Engineer: The target is a phage head-tail connector protein from Coriobacteriales, possibly just one domain of it. The binder is an antibody Fv, and I number residues sequentially along each chain.

Target sequence: MALLDEVRSAVRVSDGYYDPELKTLIDAALFDMQNKGVLKEFIGDDENSYPAIVKQAIVLFAKANFGLDNDEADRFMRTYNVIVCSLLNGTGGIAGVGK

Starting design, VH then VL: VH: QVQLVQSGAEVKKPGSSVKVSCKASGGDLYGRAIGWVRQAPGQGLEWVGSVIVIYGTTNYARKFQGRVTITADKSSNIAYMELTSLRFEDTAVYYCARAFGGGGGDDDSFNYHIMVVWGQGTTVTVSS VL: QSALTQPPSASGSPGQSVTISCTGTYNDIGGHDRISWYQQHAGKVPKLMIFEVSKRPSGVPDRFSGSKSGNTASLTVSGLQAEDEADYYCSSVDSSLGEVVFGGGTKLTVL

This is the structural model for those sequences.
Amino acid sequence: MALLDEVRSAVRVSDGYYDPELKTLIDAALFDMQNKGVLKEFIGDDENSYPAIVKQAIVLFAKANFGLDNDEADRFMRTYNVIVCSLLNGTGGIAGVGK
Amino acid sequence: QVQLVQSGAEVKKPGSSVKVSCKASGGDLYGRAIGWVRQAPGQGLEWVGSVIVIYGTTNYARKFQGRVTITADKSSNIAYMELTSLRFEDTAVYYCARAFGGGGGDDDSFNYHIMVVWGQGTTVTVSS
Amino acid sequence: QSALTQPPSASGSPGQSVTISCTGTYNDIGGHDRISWYQQHAGKVPKLMIFEVSKRPSGVPDRFSGSKSGNTASLTVSGLQAEDEADYYCSSVDSSLGEVVFGGGTKLTVL
Repeated sequence: MALLDEVRSAVRVSDGYYDPELKTLIDAALFDMQNKGVLKEFIGDDENSYPAIVKQAIVLFAKANFGLDNDEADRFMRTYNVIVCSLLNGTGGIAGVGK
Repeated sequence: QVQLVQSGAEVKKPGSSVKVSCKASGGDLYGRAIGWVRQAPGQGLEWVGSVIVIYGTTNYARKFQGRVTITADKSSNIAYMELTSLRFEDTAVYYCARAFGGGGGDDDSFNYHIMVVWGQGTTVTVSS
Repeated sequence: QSALTQPPSASGSPGQSVTISCTGTYNDIGGHDRISWYQQHAGKVPKLMIFEVSKRPSGVPDRFSGSKSGNTASLTVSGLQAEDEADYYCSSVDSSLGEVVFGGGTKLTVL
């Protein structure tokens, strides 16, 4: 399943109407991770090489930032930041959300 | 929640320039577009332009083309609008707003008109 | 430049319904659904009330509804309350220019 398809499903839209916004959010998440120092081997040019935990981070970033602002955005961003911190420390991720 | 905090009021002379800042907190700007809308005293809302933050792509109302520059600094989470060659009719409150979406590159006209979170406004007064 | 025409004022008594029109062209209303409505109380910042013709953000009461027919979009406020007294602006994208356009605004008075 392509990353865009995963993100589209996660934000609960059914067609390509919002794909421009979702592509922008994927790029923004990758930029943020790169800017914070996540190694290119985790976030390089080949999305098929992304670890599952990286794809989860991108999904959380998109859920937090897509569409109308909402109360759950802070929760998604906190979990996103925990994953990013884990990637920076070389642990490769965390077991489950919020651990 | 995302909050947008704008720079303070400005009093400017005709022919000068103003640069208004818009800082986001509680969320990132670079997944979205930032729009700029002004409102002259007693008048309606008027769109000035937008920037798709991650790409730096801008779209300006024709009325302002050549006088406005909209930028964003992704690292500091601040967007800017600079308006040059100020005239008396540029006296207005200038709002920044974070849009529903960022669009895809240069064109899609998609959802940057849906302005979800608004800054408090910056009053610019052009007076001799 | 605005091609969107709104009535300058509208009024109603508490509990009544009021409809505010927003008329444009095919390029800015009829041909697409990129139409929004904003509420602005005196001295306050605008607030998004309706997007994509008829969708309502969380926290906006369901007595606010939007629709369009041909080149005219409409905002209907039912069960009118005193706090609904505000200026209302429609907004769209002129598909030929890619510019965001606003209507001139409608002052809604609750009698």

How does it sit?

Analyst: Structures and outcomes here are all computed, never measured, so read every statement about binding as a prediction. In the model, VH does most of the work. Tyr30 in CDR-H1 and Ile54 in CDR-H2 lie against target Ala28 and Phe31 on a helix, while Tyr55 hydrogen-bonds target Asp27. CDR-H3 reaches the helix start at target Pro20 and Glu21, and the loop at target Gly67 and Leu68. VL adds Phe51 and Pro57 against Leu68, plus a hydrogen bond from Glu52 to target Tyr18.

Engineer: The first trial combines VH F100M/G103W with VL I35V. Phe100 contacts target Tyr18, Phe66, Gly67 and Leu68, the backbone of Gly103 hydrogen-bonds target Thr24, and VL Ile35, in CDR-L1, has no steady contact.

Analyst: This variant comes out far behind in the prediction, so the starting design remains the working design. The model settles on no trustworthy pose, which leaves no new contacts to read and no way to single out one mutation.

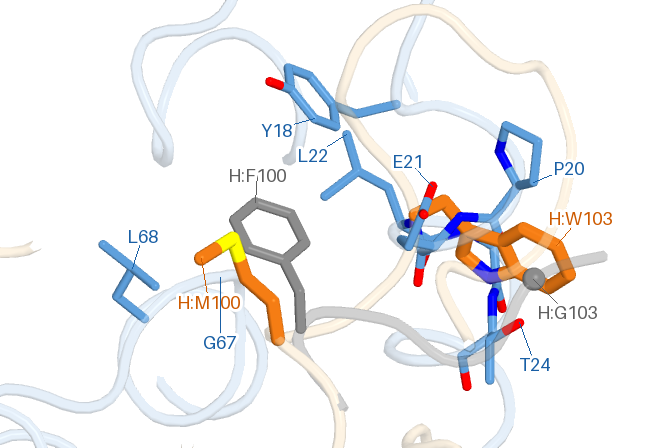
VH F100M and G103W, with the old side chains in gray, the new ones in orange and target residues including Tyr18, Thr24 and Leu68 in blue; the variant is laid onto the earlier design's pose. The close-ups each come from a single predicted structure, whose polar contacts are dashed; the text counts only contacts that most of the models share.

Engineer: Next, VH I54M/G103W/N111F. Ile54 touches target Ala28 and Phe31, the Gly103 backbone bonds Thr24, and Asn111 hydrogen-bonds target Glu21.

Analyst: The calculation favors this one, and all three mutations carry forward. Met54 keeps both contacts and adds target Asp27, probably because its side chain is longer. Trp103 and Phe111 show no steady contact of their own, but neighboring Tyr112 now reaches Glu21 and Thr24, and VL Arg34 hydrogen-bonds target Tyr17. Phe100 lets go of Tyr18.

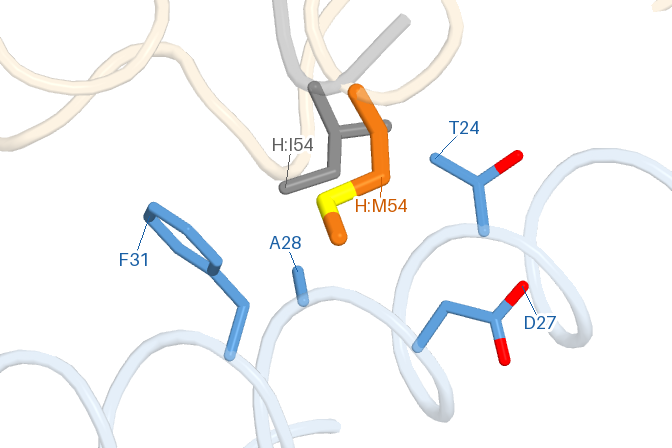
VH I54M beside target Thr24, Asp27, Ala28 and Phe31.

Engineer: Now VH F100M/G101H/F111N, all in CDR-H3. Phe100 rests on target Leu68, the Gly101 backbone hydrogen-bonds Glu21, and Phe111 has no steady contact.

Analyst: It is predicted to bind much more weakly, and the working design stays put. Again no dependable pose emerges, so the contacts cannot explain the loss or divide it among the three.

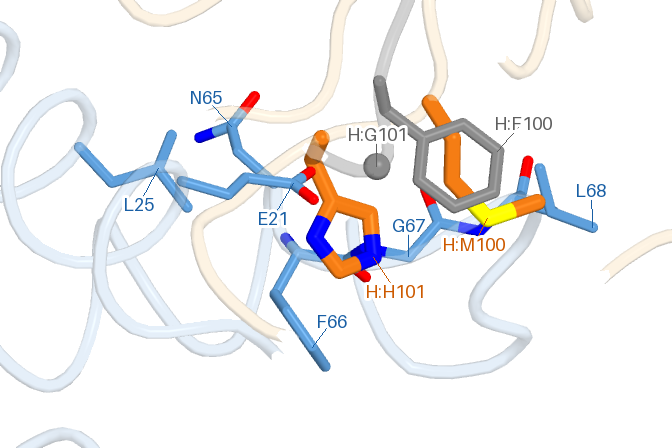
VH G101H and F100M near target Glu21, Asn65 and Leu68, with the variant laid onto the earlier design's pose.

Engineer: Then VH Y30N/V116L with VL R34S. Tyr30 covers target Ala28, Phe31 and Asp32 and hydrogen-bonds Asp32. Val116 touches Leu68, and VL Arg34 holds Tyr17.

Analyst: A much poorer predicted binder, so nothing is kept. Asn30 retains only Phe31, and Ser34 has little more than a glancing contact with Tyr17, while Leu116 still meets Leu68. The likely reason is size: both polar replacements are too small to cover what Tyr and Arg covered.

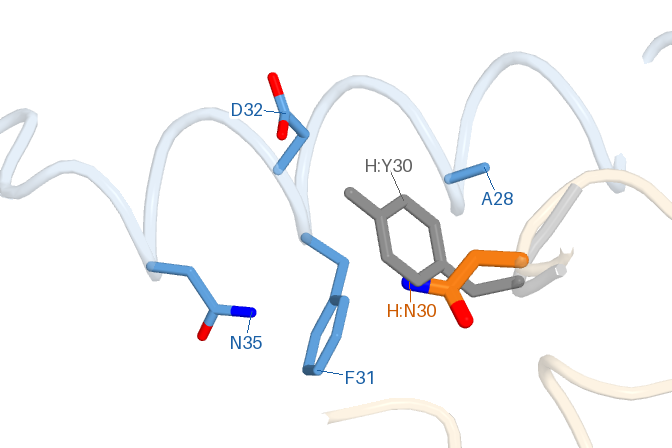
VH Y30N near target Ala28, Phe31 and Asp32.

Engineer: What about VH F100L/F110V with VL P57A? Phe100 and VL Pro57, in CDR-L2, both sit on Leu68, and Phe110 sits on Pro20.

Analyst: The calculation strongly disfavors it, and the working design is unchanged. With no reliable pose, the cause stays open, though less hydrophobic surface against Pro20 and Leu68 may contribute.

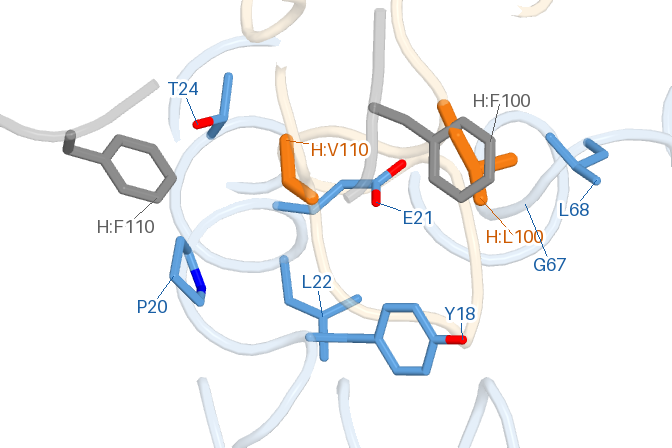
VH F110V and F100L near target Pro20, Gly67 and Leu68, with the variant laid onto the earlier design's pose.

Engineer: This trial is VH D28L/F100M/G101H. Asp28, in CDR-H1, lies close to target Asp32, which has the same charge. Phe100 touches Leu68, and the Gly101 backbone bonds Glu21.

Analyst: It comes out ahead in the prediction, and all three become part of the working design. Met100 now meets Tyr18, Phe66 and Gly67. His101 keeps the backbone bond to Glu21, while its side chain hydrogen-bonds Thr24 and the backbone of Pro20. VH Arg98 also gains a salt bridge with target Asp69. Removing the like charge at 28 plausibly helps too, but the trial doesn't separate the three.

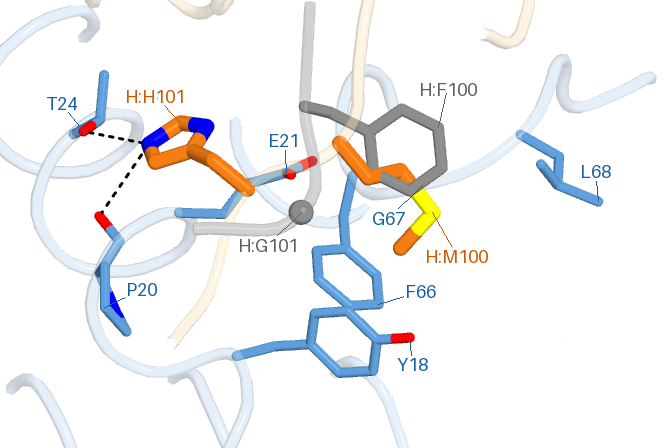
VH F100M and G101H among target Tyr18, Pro20, Glu21, Thr24 and Gly67.

Engineer: F100M and G101H also appeared together in the trial with F111N. Does that settle anything?

Analyst: Not fully. The failing set had F111N and this one has D28L, so either difference could matter.

Engineer: Next is VH F111N/H113S with VL F51L. Phe111 and His113 have no steady target contact, and the framework residue Phe51 rests on Leu68.

Analyst: This set is expected to hurt, and it is dropped. Leu51 still touches Leu68, and Arg32 even gains a salt bridge with Asp69, but Met100 loses Tyr18 and His101 loses its bond to the Pro20 backbone. With gains and losses mixed, the contacts don't clearly explain the result.

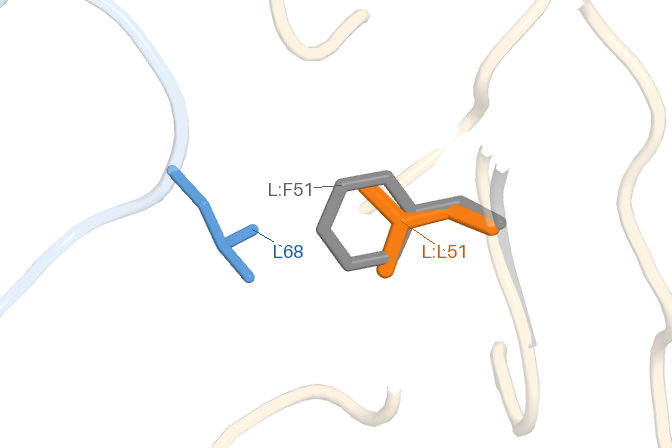
VL F51L at target Leu68, with the old binder laid onto the new pose.

Engineer: Now VH R32P/M54A/M100L. Arg32 hydrogen-bonds the backbone of target Asn65, Met54 covers Asp27, Ala28 and Phe31, and Met100 covers Tyr18, Phe66 and Gly67.

Analyst: The prediction puts it far behind, and the working design stands. Pro32 only grazes Glu21, Ala54 contacts nothing steadily, and Leu100 gives up Gly67. The binder shifts, and Tyr55 loses Thr24 and Asp27. Proline and alanine probably lack the reach and, at 32, the charge of what they replace.

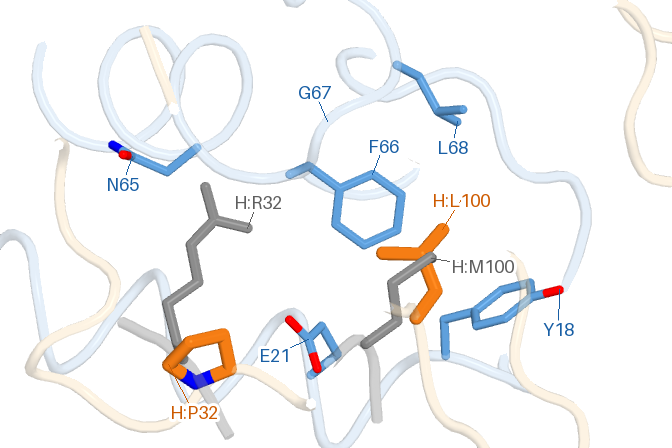
VH M100L and R32P near target Tyr18, Glu21, Asn65 and Gly67.

Engineer: Then VH H101R with VL E52G/P57Y. His101 holds Pro20, Glu21 and Thr24, VL Glu52 hydrogen-bonds Tyr18, and Pro57 sits on Leu68.

Analyst: It is predicted to bind far more weakly, so none of it is adopted. Arg101 forms a salt bridge with Glu21 but loses Pro20 and Thr24. Gly52 has no side chain with which to hold Tyr18, while Tyr57 keeps Leu68. The pose also moves, and Arg98 loses its salt bridge. One new charge pair apparently doesn't repay those losses.

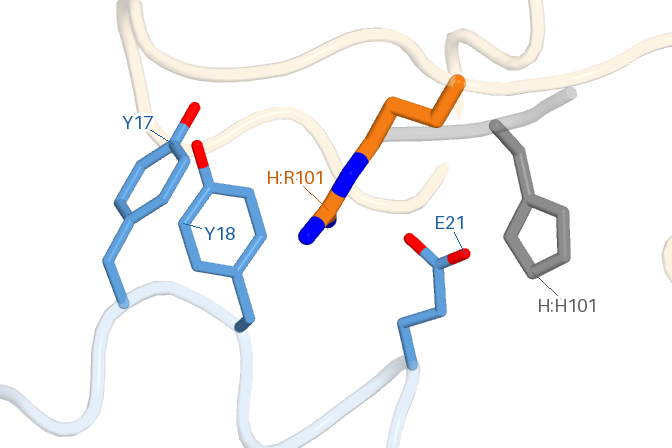
VH H101R near target Tyr17, Tyr18 and Glu21, with the old binder laid onto the new pose.

Engineer: VH Y30V/I114T with VL P57L. Tyr30 has its contacts with Ala28, Phe31 and Asp32, Ile114 only brushes Tyr18, and Pro57 rests on Leu68.

Analyst: The calculation disfavors this trial, and the working design is retained. Val30 keeps Ala28 and Phe31 but loses Asp32, probably because its side chain cannot hydrogen-bond. Leu57 still meets Leu68, Thr114 has no steady contact, and His101 drops Pro20.

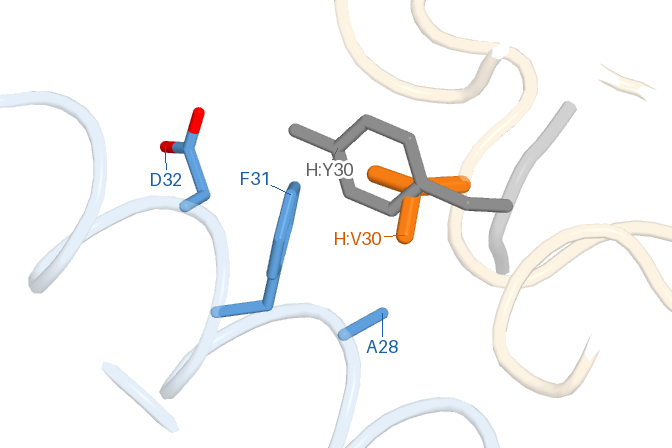
VH Y30V beside target Ala28, Phe31 and Asp32.

Engineer: VH G31E/A99I/Y112P next. Gly31 lies lightly near Thr24, Leu25 and Ala28, Ala99 near Glu21, and Tyr112 against Tyr17.

Analyst: A far poorer predicted binder, so it is set aside. No believable pose results. Proline's rigidity and the loss of an aromatic ring at 112 may be part of it, but that can't be confirmed from contacts.

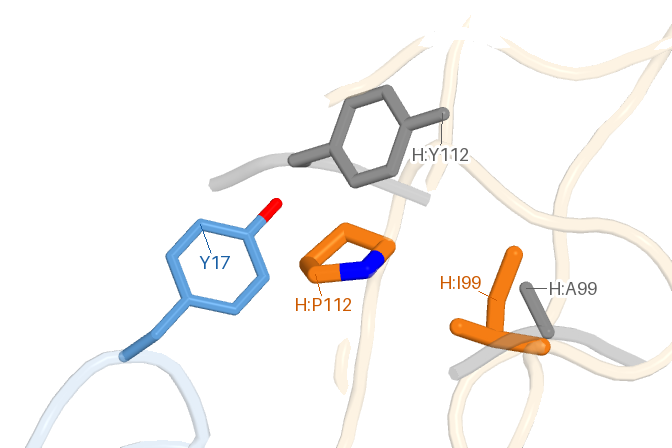
VH Y112P and A99I near target Tyr17, with the variant laid onto the earlier design's pose.

Engineer: Position 112 again: VH Y112F with VL I35V/F51L. Tyr112 contacts Tyr17, Ile35 nothing steady, and Phe51 Leu68.

Analyst: Together these are expected to help, and all three join the working design. Phe112 touches both Tyr17 and Tyr18, and Leu51 keeps Leu68. Some contacts go, including the hydrogen bond from Arg34 to Tyr17. A plausible reason is that an aromatic ring without the hydroxyl suits these two tyrosines, though Y112F was not tested alone.

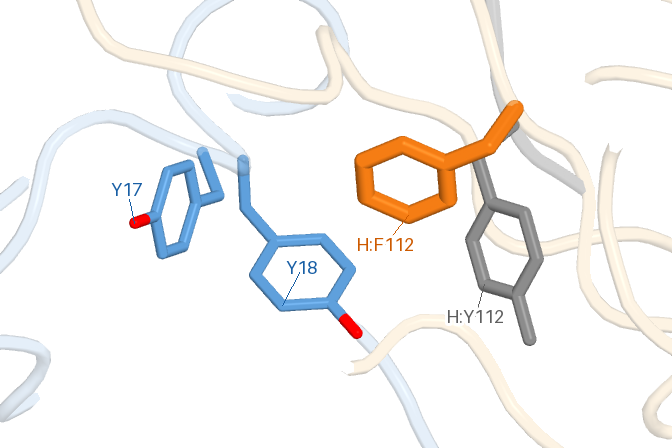
VH Y112F beside target Tyr17 and Tyr18.

Engineer: VH I52L/V116L with VL E52Q. VH Ile52, in CDR-H2, lightly meets Thr24, Val116 meets Leu68, and VL Glu52 lies against Tyr18 with a hydrogen bond.

Analyst: By a wide margin, the prediction places it behind, and the working design holds. Yet Leu52 and Leu116 keep their contacts, and Gln52 still hydrogen-bonds Tyr18 while also touching Tyr17. Phe112 does lose Tyr18, but the contacts hardly account for so large a drop.

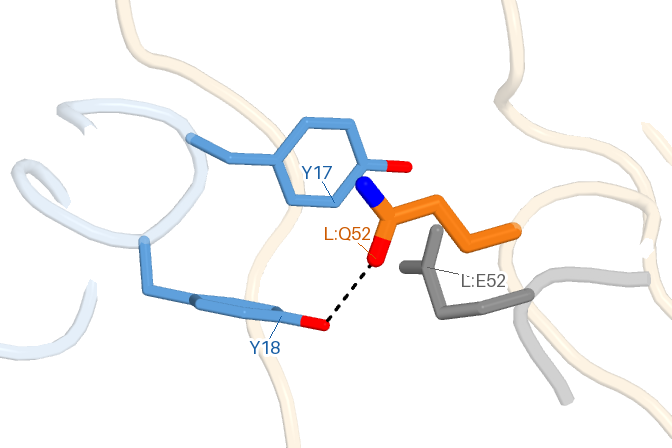
VL E52Q near target Tyr17 and Tyr18.

Engineer: VH L28I/F111N with VL E52D. Leu28 only skims Asp32, Phe111 now rests on Pro20, and VL Glu52 holds Tyr18.

Analyst: Much weaker binding is predicted, so these are not taken up. Ile28 finds target Phe61, but Asn111 loses Pro20 and Asp52 almost loses Tyr18. Aspartate is shorter than glutamate, which probably explains that last change.

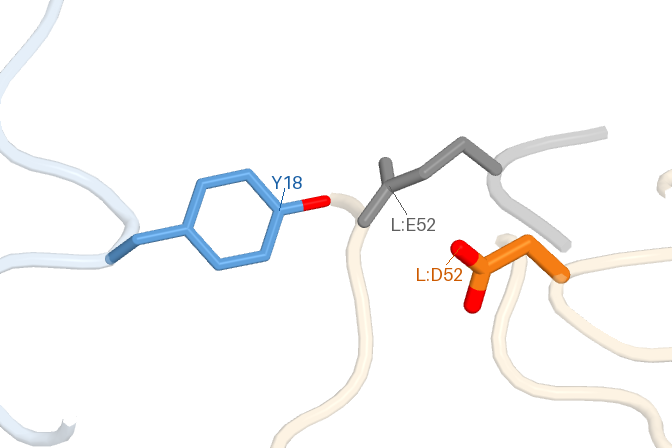
VL E52D near target Tyr18.

Engineer: VH Y30A/G31A with VL R34E. Tyr30 still covers Ala28, Phe31 and Asp32, Gly31 is a light neighbor of the helix, and Arg34 touches Tyr17.

Analyst: The calculation disfavors it heavily, leaving the working design as it was. Ala30 keeps only Phe31, Ala31 contacts Phe61, and Glu34 hydrogen-bonds Tyr17. His101 loses its hydrogen bonds to Thr24 and the Pro20 backbone. Alanine is probably too small to stand in for Tyr30.

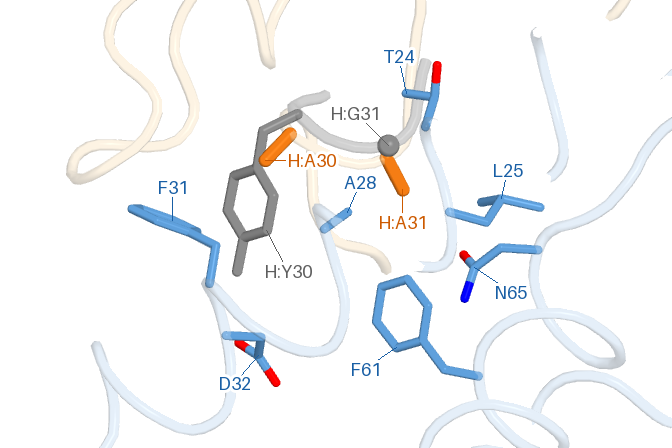
VH Y30A and G31A near target Thr24, Ala28, Phe31, Asp32 and Phe61.

Engineer: VH H101G/W103G with VL L51F takes three positions back to their starting residues. His101 grips Pro20, Glu21 and Thr24, Trp103 touches Pro20 and shares a backbone hydrogen bond with Tyr17, and Leu51 sits on Leu68.

Analyst: It comes out behind, and the working design keeps His, Trp and Leu. Gly101 retains only the backbone bond to Glu21, Gly103 bonds Thr24 through its backbone, and Phe51 still meets Leu68. The pose shifts. The likely cost is the side-chain contact that glycine cannot supply.

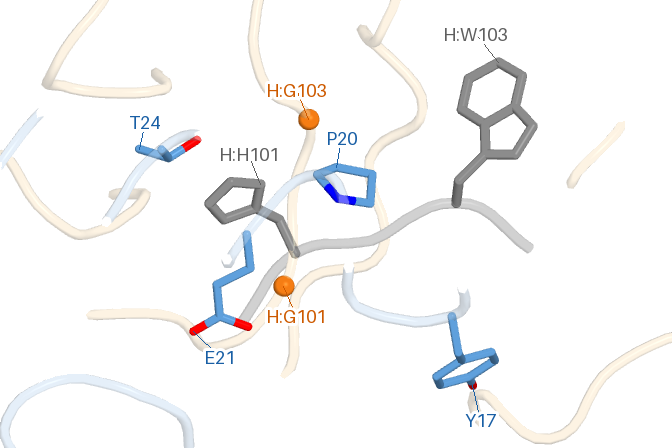
VH H101G and W103G near target Tyr17, Pro20, Glu21 and Thr24.

Engineer: VH I52V/D106Y with VL R34K. Ile52 and Asp106 make slight contacts with Thr24 and Tyr17, and Arg34 rests on Tyr17.

Analyst: This is predicted to bind more weakly, so it isn't kept. Val52 and Lys34 hold their old contacts, and Tyr106 gains target Gly16. Nothing in the contacts explains the loss.

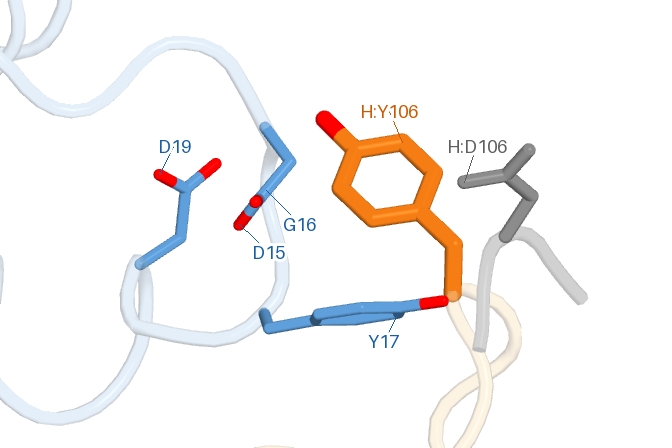
VH D106Y near target Asp15, Gly16, Tyr17 and Asp19.

Engineer: That was the last trial. Where does the working design end up?

Analyst: The best design is the one reached with Y112F/I35V/F51L. Relative to the start it carries VH D28L/I54M/F100M/G101H/G103W/N111F/Y112F and VL I35V/F51L, and it is a far better predicted binder. Whether it binds in reality is unknown.

Final design, VH then VL: VH: QVQLVQSGAEVKKPGSSVKVSCKASGGLLYGRAIGWVRQAPGQGLEWVGSVIVMYGTTNYARKFQGRVTITADKSSNIAYMELTSLRFEDTAVYYCARAMHGWGGDDDSFFFHIMVVWGQGTTVTVSS VL: QSALTQPPSASGSPGQSVTISCTGTYNDIGGHDRVSWYQQHAGKVPKLMILEVSKRPSGVPDRFSGSKSGNTASLTVSGLQAEDEADYYCSSVDSSLGEVVFGGGTKLTVL

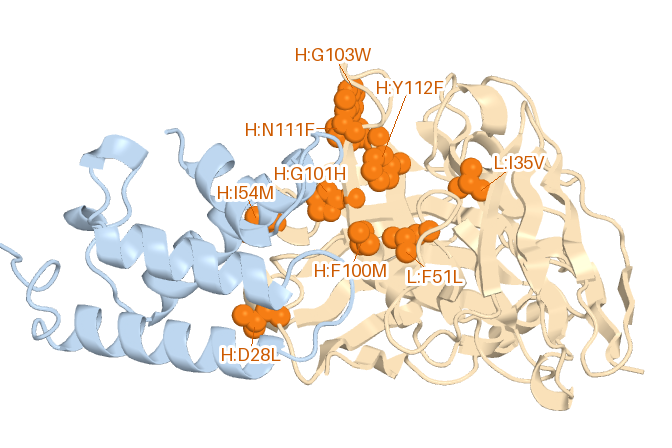
The whole final complex, with the target in pale blue, the binder in pale orange and the side chains that differ from the start as orange spheres.

Engineer: So what does this target want from a binder?

Analyst: The predictions favor a CDR-H3 rich in side chains that reach the start of the helix and the nearby loops. His101 suits Pro20, Glu21 and Thr24; both Arg and Gly there sit in losing sets. Trp103 and Phe111 add hydrophobic contact at Pro20, and all three sets returning Asn to 111 lose. At 112, Phe fits beside Tyr17 and Tyr18. Met100 works in the final setting, but it also appears in two failed sets, so it depends on its surroundings; Leu there fails twice.

On the helix, keep a large side chain that can hydrogen-bond at VH 30, since Asn, Val and Ala all come with losses. Met54 spans Asp27, Ala28 and Phe31, and Arg32 holds Asn65. Avoid an acid at 28, close to Asp32.

In VL, the predictions favor keeping Arg34 by Tyr17, Glu52 by Tyr18 and Pro57 on Leu68, as every set changing them loses. Position 51 needs a hydrophobic residue; Leu and Phe both touch Leu68, and neither is clearly better.

Since every trial joined three mutations, these are leanings, not isolated effects. Kept contacts are no guarantee either: V116L holds Leu68 in both its trials, and both sets fall far behind.